# Substitutions in an antibody Fv against a Barnesiella helix-turn-helix protein

The starting design was an antibody Fv, made of heavy (HC) and light (LC) variable domains, set against a helix-turn-helix domain-containing protein from Barnesiella. All structures and binding effects described here were computed, and none was measured in an experiment.

Target sequence, possibly one domain of the protein: MTIMTIEELSKKACEIRKKKGLSQYNIWKQGMNFGTVIAIESGKNVNLNNFLKYCEIVGIDVTLEEKE

Starting design: VH: QVQLVQSGAEVKKPGASVKVSCKASGYTLTNSLMHWVRQAPGQGLEWMGYISHNSSNKNYHQNFKDRVTMTRDTSISTAYMELSRLRSDDTAVYYCARNKQVDDDWDVLDPWGQGTTVTVSS VL: DIVMSQSPSSLSASVGDRVTITCKSSQSLYIEPLGLSPLAWYQQKPGKSPKLLIYWDVYRNSGVPDRFSGSGSGTDFTLTISSLQPEDFATYYCQQRGPEDTFGQGTKLEIK

Co-folded model of the target and the binder:
């Protein structure tokens, strides 16, 4: 699946969190500010380091692919 | 239904270490935090810390930071708490408790293990 | 460290009484985006593990009778039992579930 917008990224990340049975509280408890968790899942423009930390906590691999 | 079953009672001398196990049975969520809480005789509950499922995130209360080690073995659904340099005032019942998701944005500490009595005496 | 102070330390009451137990935090627990505080209440009977009653300050856990209710502000929290039953005589603990979870020292509720 190709993700090209922050909204698509946010939606997919939120779907993965829910599928894994992780609450927003769990992410907060593991060290991410609650407002930041909400912002990430709402499609807001957030710091990339924060998004990657969210992915580490949830267990999401982020990869870059070269276009052909 | 998840149950947490802890290892049996321990008697230790001052200066020794104790390692308490907490095994999850039934359906196990791999992403749960495991908390440890102790209760000295006639005293209240004292939070010791937690460990994440992948062990990458641990948080120990300041009172235990230099003496506690929390680990997990996910292959057998077991968490461990080791307390070193035991003192007589470490005599307590030690509980494990798991974060349980109640809806999308809430967790509670449920269930709790049955408790492990650790007695430290000379 | 956030200190949780409960009062009273012990309380004697009769079946049918209304009981109020308070808990005060040394810092506000309020989480602005949610408008809630991560405060839980537990019941513990001798020789048993704690039982969760209330989470997020005001929500009853599943299976908890509606005579139990929680309320509070960012620093001051109250557990109310509207009409005591014989099974309610126990020790009650508050817990903040923010940074470095901490418990209050407990309130022992005894039969009068």
């Amino acid at each position: 699946m190709t993700i090209m917008t922050i909204e698509e990224l946010s939606k997919k990340a939120c779907e993965i969190r829910k599928k894994k049975g992780l609450s927003q509280y769990n992410i907060w408890k593991q060290g991410m500010n609650f407002g930041t968790v909400i912002a990430i899942e709402s499609g807001k423009n957030v710091n990339l380091n924060n998004f990657l930390k969210y992915c580490e906590i949830v267990g999401i691999d982020v990869t870059l692919e070269e276009k052909e | 239904q998840v149950q947490l079953v802890q290892s049996g009672a321990e008697v230790k001398k001052p200066g020794a270490s104790v390692k308490v196990s907490c095994k999850a049975s039934g359906y196990t969520l791999t992403n749960s935090l495991m908390h440890w809480v102790r209760q000295a005789p006639g005293q209240g509950l004292e939070w010791m810390g937690y460990i994440s499922h992948n062990s990458s995130n641990k948080n120990y209360h300041q009172n235990f930071k230099d003496r506690v080690t929390m680990t997990r073995d996910t292959s057998i659904s077991t968490a461990y708490m080791e307390l070193s340099r035991l003192r007589s005032d470490d005599t307590a019942v030690y509980y494990c408790a798991r974060n349980k998701q109640v809806d999308d944005d809430w967790d509670v500490l449920d269930p709790w293990g049955q408790g492990t009595t650790v007695t430290v005496s000379s | 460290d956030i200190v949780m102070s409960q009062s009273p330390s012990s309380l004697s009451a009769s079946v049918g009484d209304r009981v109020t137990i308070t808990c005060k935090s040394s810092q506000s627990l309020y989480i602005e985006p949610l408008g809630l505080s991560p405060l839980a209440w537990y019941q513990q009977k001798p020789g048993k593990s704690p039982k969760l009653l209330i989470y997020w300050d005001v929500y009853r856990n599943s299976g908890v009778p509606d005579r139990f209710s929680g309320s509070g502000s960012g620093t001051d929290f109250t557990l109310t039992i509207s009409s005591l039953q014989p099974e309610d005589f126990a020790t009650y603990y508050c817990q903040q579930r923010g940074p470095e979870d901490t418990f209050g020292q407990g309130t022992k509720l005894e039969i009068k």

Numbering runs sequentially along each chain and follows no antibody scheme. The Fv sat over the target's G21–S23 loop and the helical residues that follow. In CDR-H3, HC D104 formed a salt bridge with target R17 and HC D107 hydrogen-bonded to target S23, while HC L33, Y50 and N57 gathered around target K29 and Q30. The light chain covered the target's aromatic Y25, W28 and F34, and LC D101 paired with the charge of target K29. Each variant was built on the template, meaning the best design up to that point.

1. Carrying HC Y50E, HC Q101M and LC P38F, the binder was predicted to bind much like the starting design. HC E50 traded tyrosine's packing and hydrogen bond at target K29 for a salt bridge, HC M101 added target L22 to its loop contacts, and LC F38 lay against target W28 as proline had. Elsewhere, HC D104 lost its salt bridge to target R17. Gains and losses may have cancelled, and the template stayed unchanged.

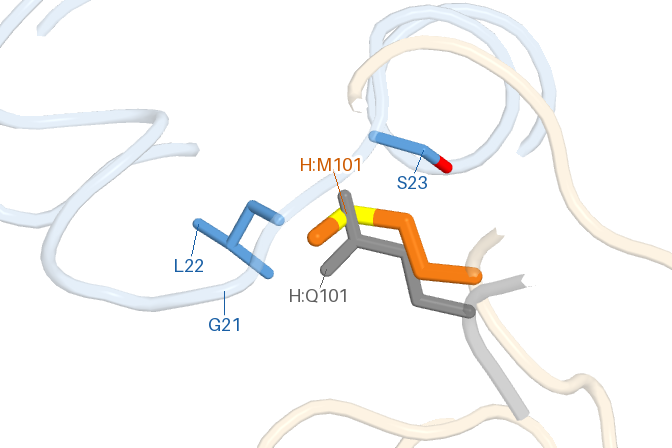
HC Q101M beside target G21, L22 and S23, with the old side chain gray, the new one orange and target residues blue. Each close-up shows one of several predicted models, with close polar atoms joined by dashes; the text follows the consensus of the predictions, so the two can differ.

2. Where HC N57F was made, predicted affinity climbed. This CDR-H2 asparagine had touched target Q30 and hydrogen-bonded to its backbone. Phenylalanine gave up that bond but spread across target Q30 and G31, plausibly because glycine leaves backbone exposed for a flat ring to cover. Nearby, HC S52 and N54 gained hydrogen bonds to target Q30, and HC N54 another to the backbone of target I57. This variant became the template.

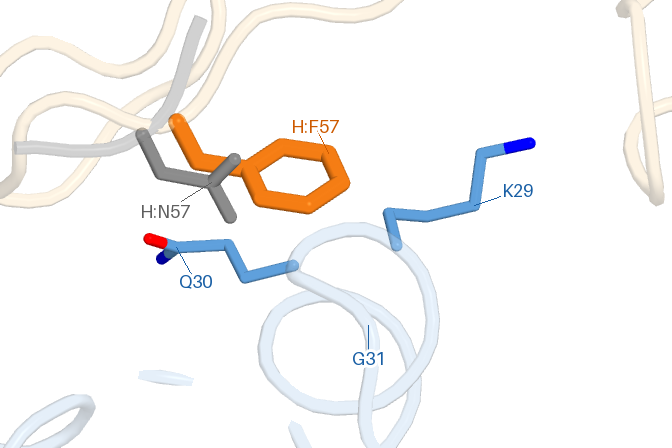
HC N57F with target K29, Q30 and G31.

3. The computed consequence of HC K100Y was weakened binding. Neither side chain at this CDR-H3 position made lasting contact with the target, yet the hydrogen bonds just gained by HC S52 and N54 disappeared. The effect was probably indirect, perhaps through loop shape, and lysine was retained.

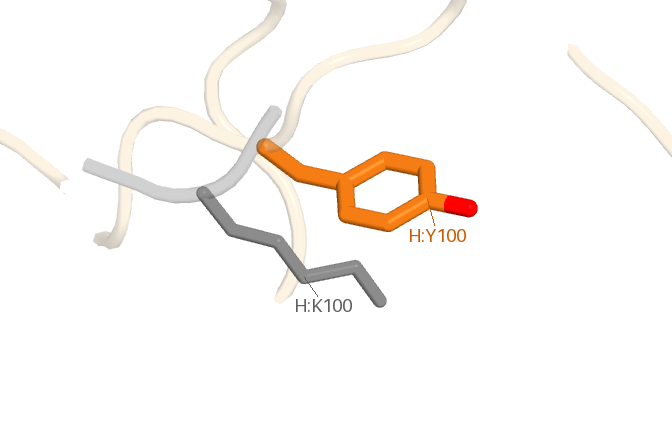
HC K100Y, with no target residue near enough to be drawn.

4. The HC Y50E and HC S52D changes together seemed to hurt predicted binding. HC E50 again exchanged tyrosine's contacts for a salt bridge with target K29, and HC D52 kept serine's hydrogen bond to target Q30, but HC N54 lost both of its bonds. Two neighbouring acids may have unsettled CDR-H2, although neither was tested alone. Both were left behind.

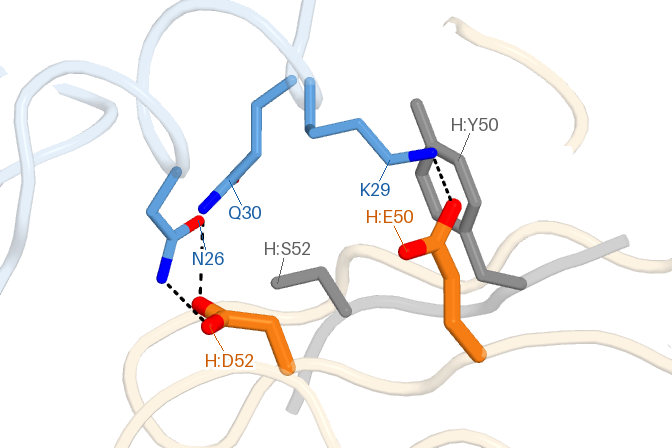
HC Y50E and HC S52D near target N26, K29 and Q30.

5. The HC N31S, HC L33I and HC S52G variant was modelled as engaging the target less strongly than the template did. In CDR-H1, serine lost asparagine's hold on target K20 and L22, and isoleucine rested on target N26 where leucine had covered K29 and Q30. HC G52, lacking a hydroxyl, only grazed target Q30. New contacts from HC H53 apparently did not compensate, and the template stood.

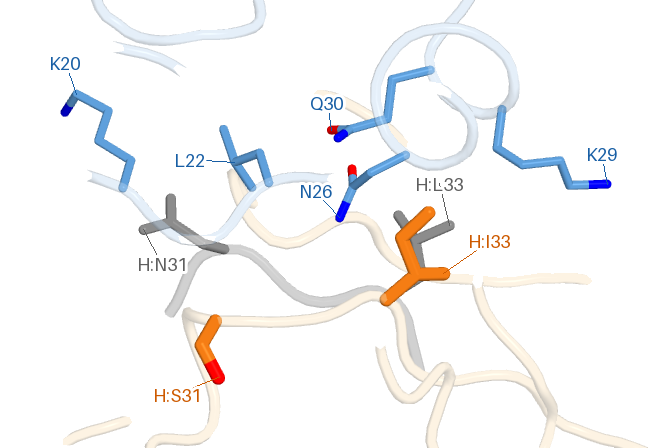
HC L33I and HC N31S with target K20, L22, N26, K29 and Q30.

6. Put simply, HC L33P, HC N54D and HC F57V were predicted to make the binder stick far less tightly. The replaced residues had all touched target Q30, with HC L33 also reaching target K29 and HC F57 target G31. No reliable bound arrangement emerged, so new contacts could not be read. Shrinking two packing side chains while adding a charge may have undone this patch, and the variant was dropped.

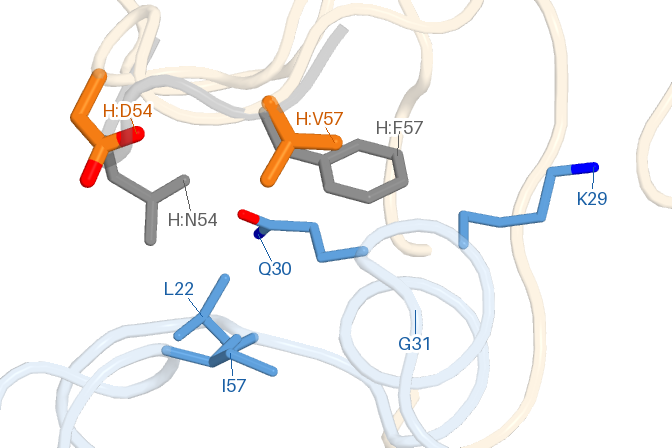
HC F57V and HC N54D, laid onto the earlier design's pose, near target L22, K29, Q30, G31 and I57.

7. Carrying HC D105A and LC R97Q, the binder was expected to bind better than the template. HC D105 had only brushed the target, whereas alanine formed a backbone-to-backbone hydrogen bond with target Y25. In CDR-L3, glutamine lost one of arginine's hydrogen bonds to target Y25 but kept the packing and backbone bonds. HC W106 settled against target Y25 and W28 as LC W56 left Y25. Removing two charges may have suited this aromatic surface, and the pair entered the template together.

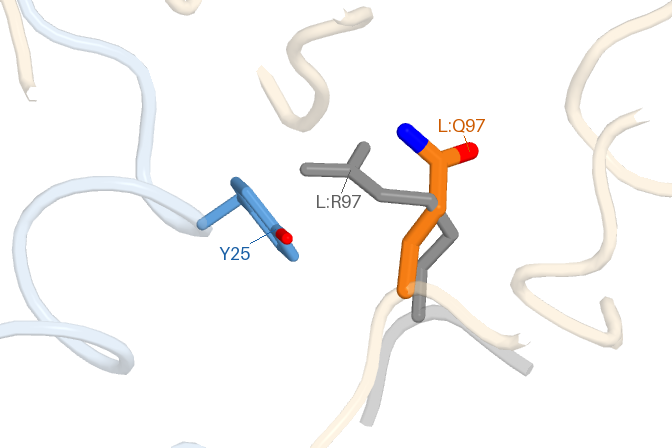
LC R97Q beside target Y25.

8. With HC D107E, LC L34I and LC P99L in place, computed affinity climbed. Glutamate, one methylene longer than aspartate, kept the hydrogen bond to target S23 and the contact with Y25 while adding packing against S23. LC I34 and L99 covered target F34 and W28, respectively, as their predecessors had. HC N99 gained packing and a hydrogen bond at target Y25, although CDR-H2 lost hydrogen bonds and HC D104 came near the like charge of target E41. A closer fit around target S23 and Y25 may have outweighed those costs. All three substitutions were carried forward.

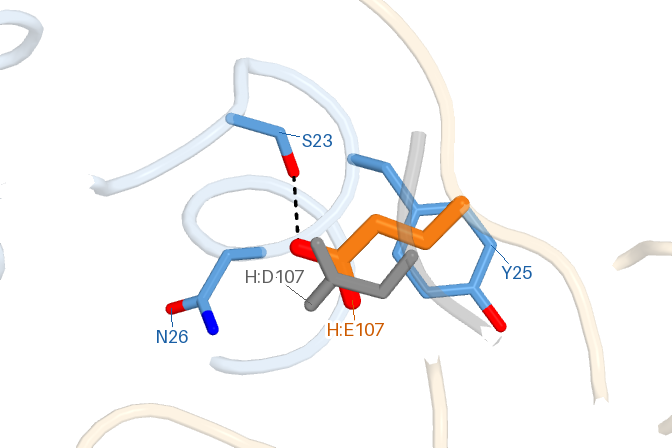
HC D107E with target S23, Y25 and N26.

9. The predicted consequence of HC N31S with LC E32S was essentially preserved binding. HC N31 by now lay against target L22 and made a backbone hydrogen bond to target N26, and serine kept only the bond. LC position 32 had no stable target contact before or after. Neither side chain appeared critical, and the template was retained.

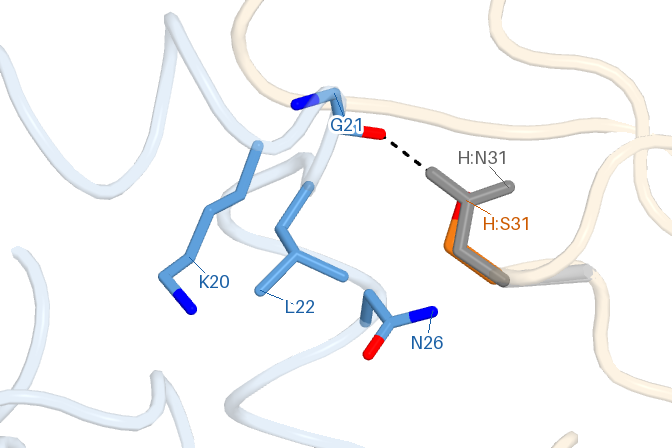
HC N31S near target K20, G21, L22 and N26.

10. The HC N31S, HC S52A and LC G98T changes seemed to hurt binding in the model. HC S31 lost steady contact with the target, while HC A52 rested on target Q30 as serine had. In CDR-L3, threonine lost glycine's backbone hydrogen bond to target K29 and only skimmed W28. This variant alone could not apportion the loss, and it was set aside.

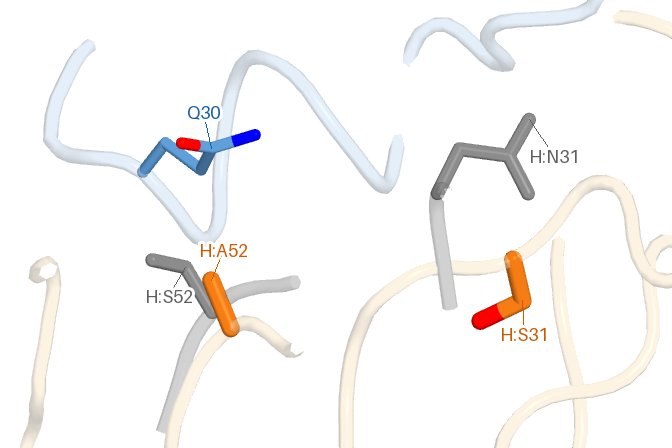
HC N31S and HC S52A with target Q30, the old binder laid onto the new pose.

11. The HC N31S variant was predicted to engage the target about as strongly as the template did. Serine kept the backbone hydrogen bond to target N26, which needs no particular side chain, and gave up the packing on target L22. The salt bridge from LC D101 to target K29 also disappeared, without evident cost. The substitution was tolerated but not adopted.

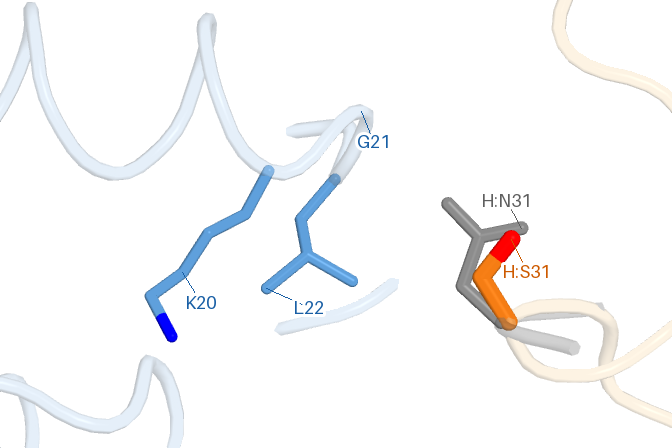
HC N31S beside target K20, G21 and L22.

12. Put simply, HC Q101P and LC G98T made the modelled binder stick less tightly. Proline gave up glutamine's packing on target S23 and scarcely reached G21. LC T98 kept the backbone bond to target K29 and leaned on W28, but its neighbour LC L99 lost contact with that ring. Either substitution could have contributed, and neither was kept.

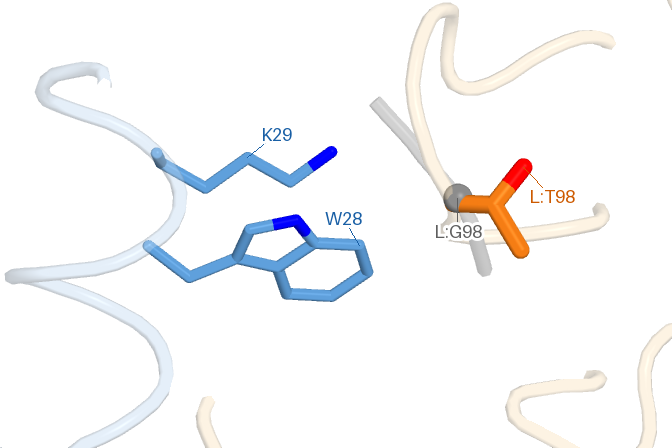
LC G98T with target W28 and K29.

13. Carrying LC G98V and LC L99Y, the binder was predicted to bind worse than the template. Valine lost glycine's backbone bond to target K29, although LC Q97 picked one up, and tyrosine did not reproduce leucine's packing on target W28. HC N99 also lost its hydrogen bond to target Y25. The added bulk may have fitted poorly in CDR-L3, and the template stayed as it was.

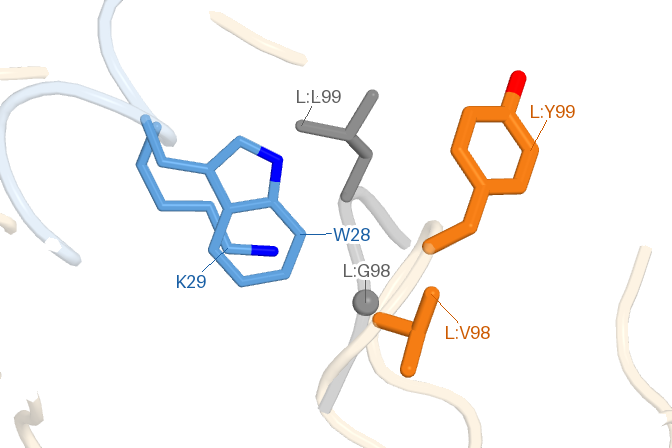
LC G98V and LC L99Y near target W28 and K29.

14. Where LC G98T was made alone, predicted affinity slipped. Threonine retained the backbone bond to target K29 and added packing on W28, so the contacts did not explain the loss. Every variant with threonine or valine here fared worse, suggesting that the loop needed glycine's small size or backbone freedom, both of which a beta-branched residue removes. Glycine stayed.

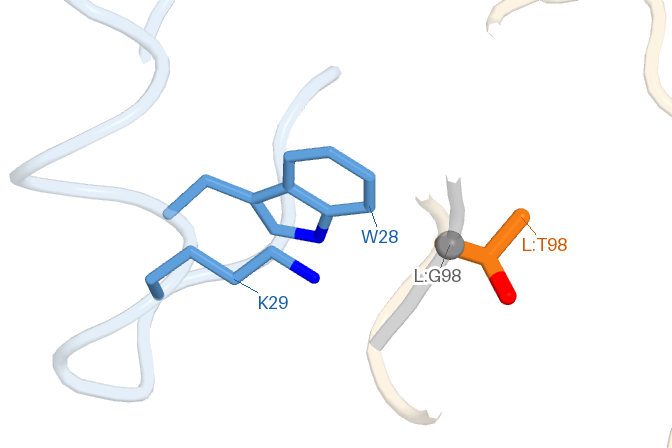
LC G98T beside target W28 and K29.

15. The computed consequence of HC Q101F with HC D103Y was greatly weakened binding. HC Q101 had rested against target S23, which HC D103 only just reached. The variant could not be placed on the target with confidence, leaving no new contacts to interpret. Two aromatic rings may have crowded or reshaped CDR-H3, and the pair was discarded.

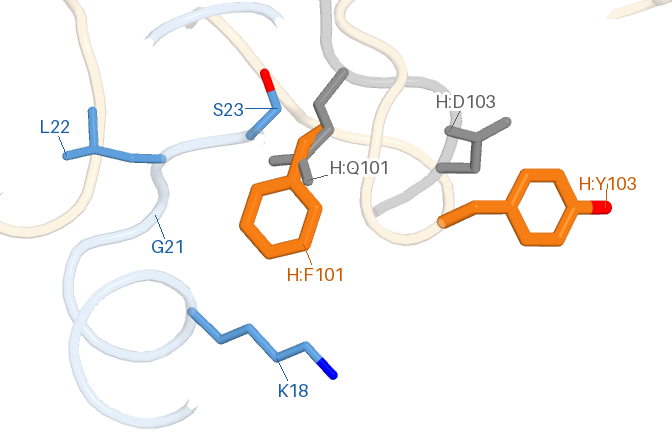
HC Q101F and HC D103Y with target K18, G21, L22 and S23.

16. The HC E107P change seemed to hurt predicted binding severely. Glutamate had hydrogen-bonded to target S23 and packed against S23 and Y25, and with proline no dependable complex was found. Proline has no polar side chain to offer a serine hydroxyl and also constrains the backbone, so lost contacts and a distorted CDR-H3 were both plausible causes. Glutamate was retained.

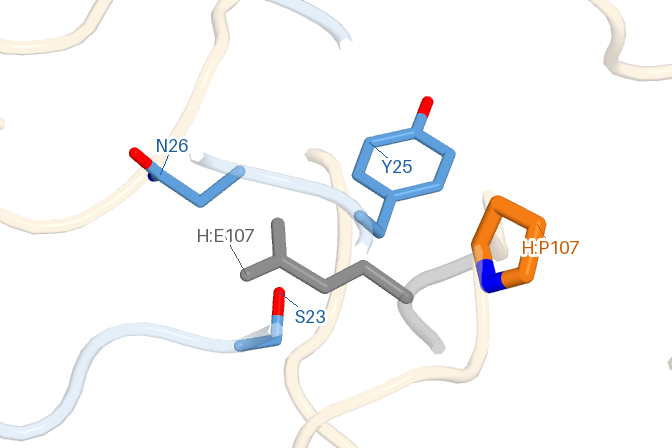
HC E107P, laid onto the earlier design's pose, with target S23, Y25 and N26.

17. The HC L33I, HC Q101P and HC L109V variant engaged the target less strongly in the model than the template did. Isoleucine kept leucine's contact with target K29 and added N26, while HC N31 lost its contacts with target L22 and N26. Proline again left target S23, and HC position 109 had no lasting target contact in either form. The cause could not be assigned to one substitution, and none was adopted.

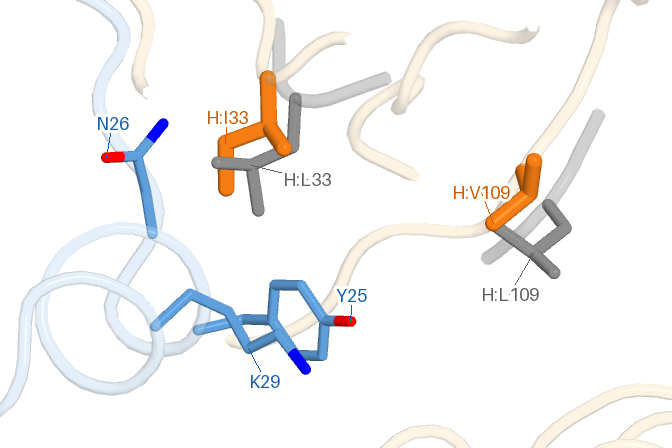
HC L33I and HC L109V with target Y25, N26 and K29.

The best design overall was variant 8, carrying HC N57F, D105A and D107E with LC L34I, R97Q and P99L. It was predicted to bind far better than the starting design, and its interface was modelled with moderate confidence.

Final design: VH: QVQLVQSGAEVKKPGASVKVSCKASGYTLTNSLMHWVRQAPGQGLEWMGYISHNSSFKNYHQNFKDRVTMTRDTSISTAYMELSRLRSDDTAVYYCARNKQVDDAWEVLDPWGQGTTVTVSS VL: DIVMSQSPSSLSASVGDRVTITCKSSQSLYIEPIGLSPLAWYQQKPGKSPKLLIYWDVYRNSGVPDRFSGSGSGTDFTLTISSLQPEDFATYYCQQQGLEDTFGQGTKLEIK

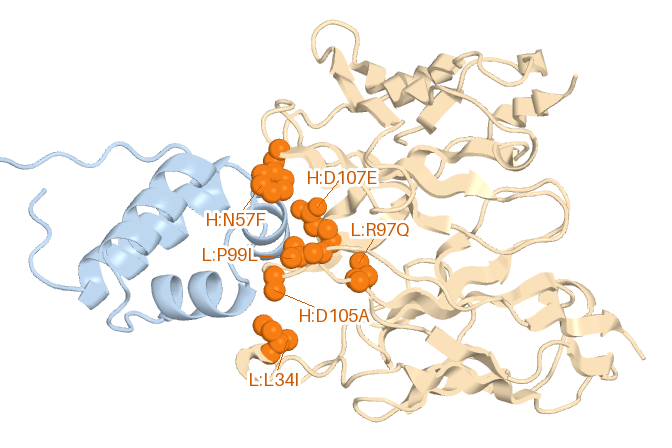
The final complex, with the target pale blue, the binder pale orange and side chains that differ from the start as orange spheres.

Against this target, the predictions favored polar contacts near its S23 and mostly nonpolar cover over its Y25, W28 and F34. HC Q101 and E107 met target S23, with HC D104 bridging to target R17, while HC W106 and LC I31, I34 and L99 covered the rings. Uncharged residues at HC 105 and LC 97 were favored as a pair. Around target K29 to G31, HC L33 and Y50 supplied packing, and phenylalanine at HC 57 gave the only gain traced to a single substitution. HC 31 accepted either asparagine or serine.

The predictions also favored keeping glycine at LC 98, lysine over tyrosine at HC 100, and glutamate over proline at HC 107. On the less direct evidence of combined substitutions, they argued against paired acids at HC 50 and 52, paired aromatics at HC 101 and 103, proline at HC 101, and isoleucine or proline at HC 33.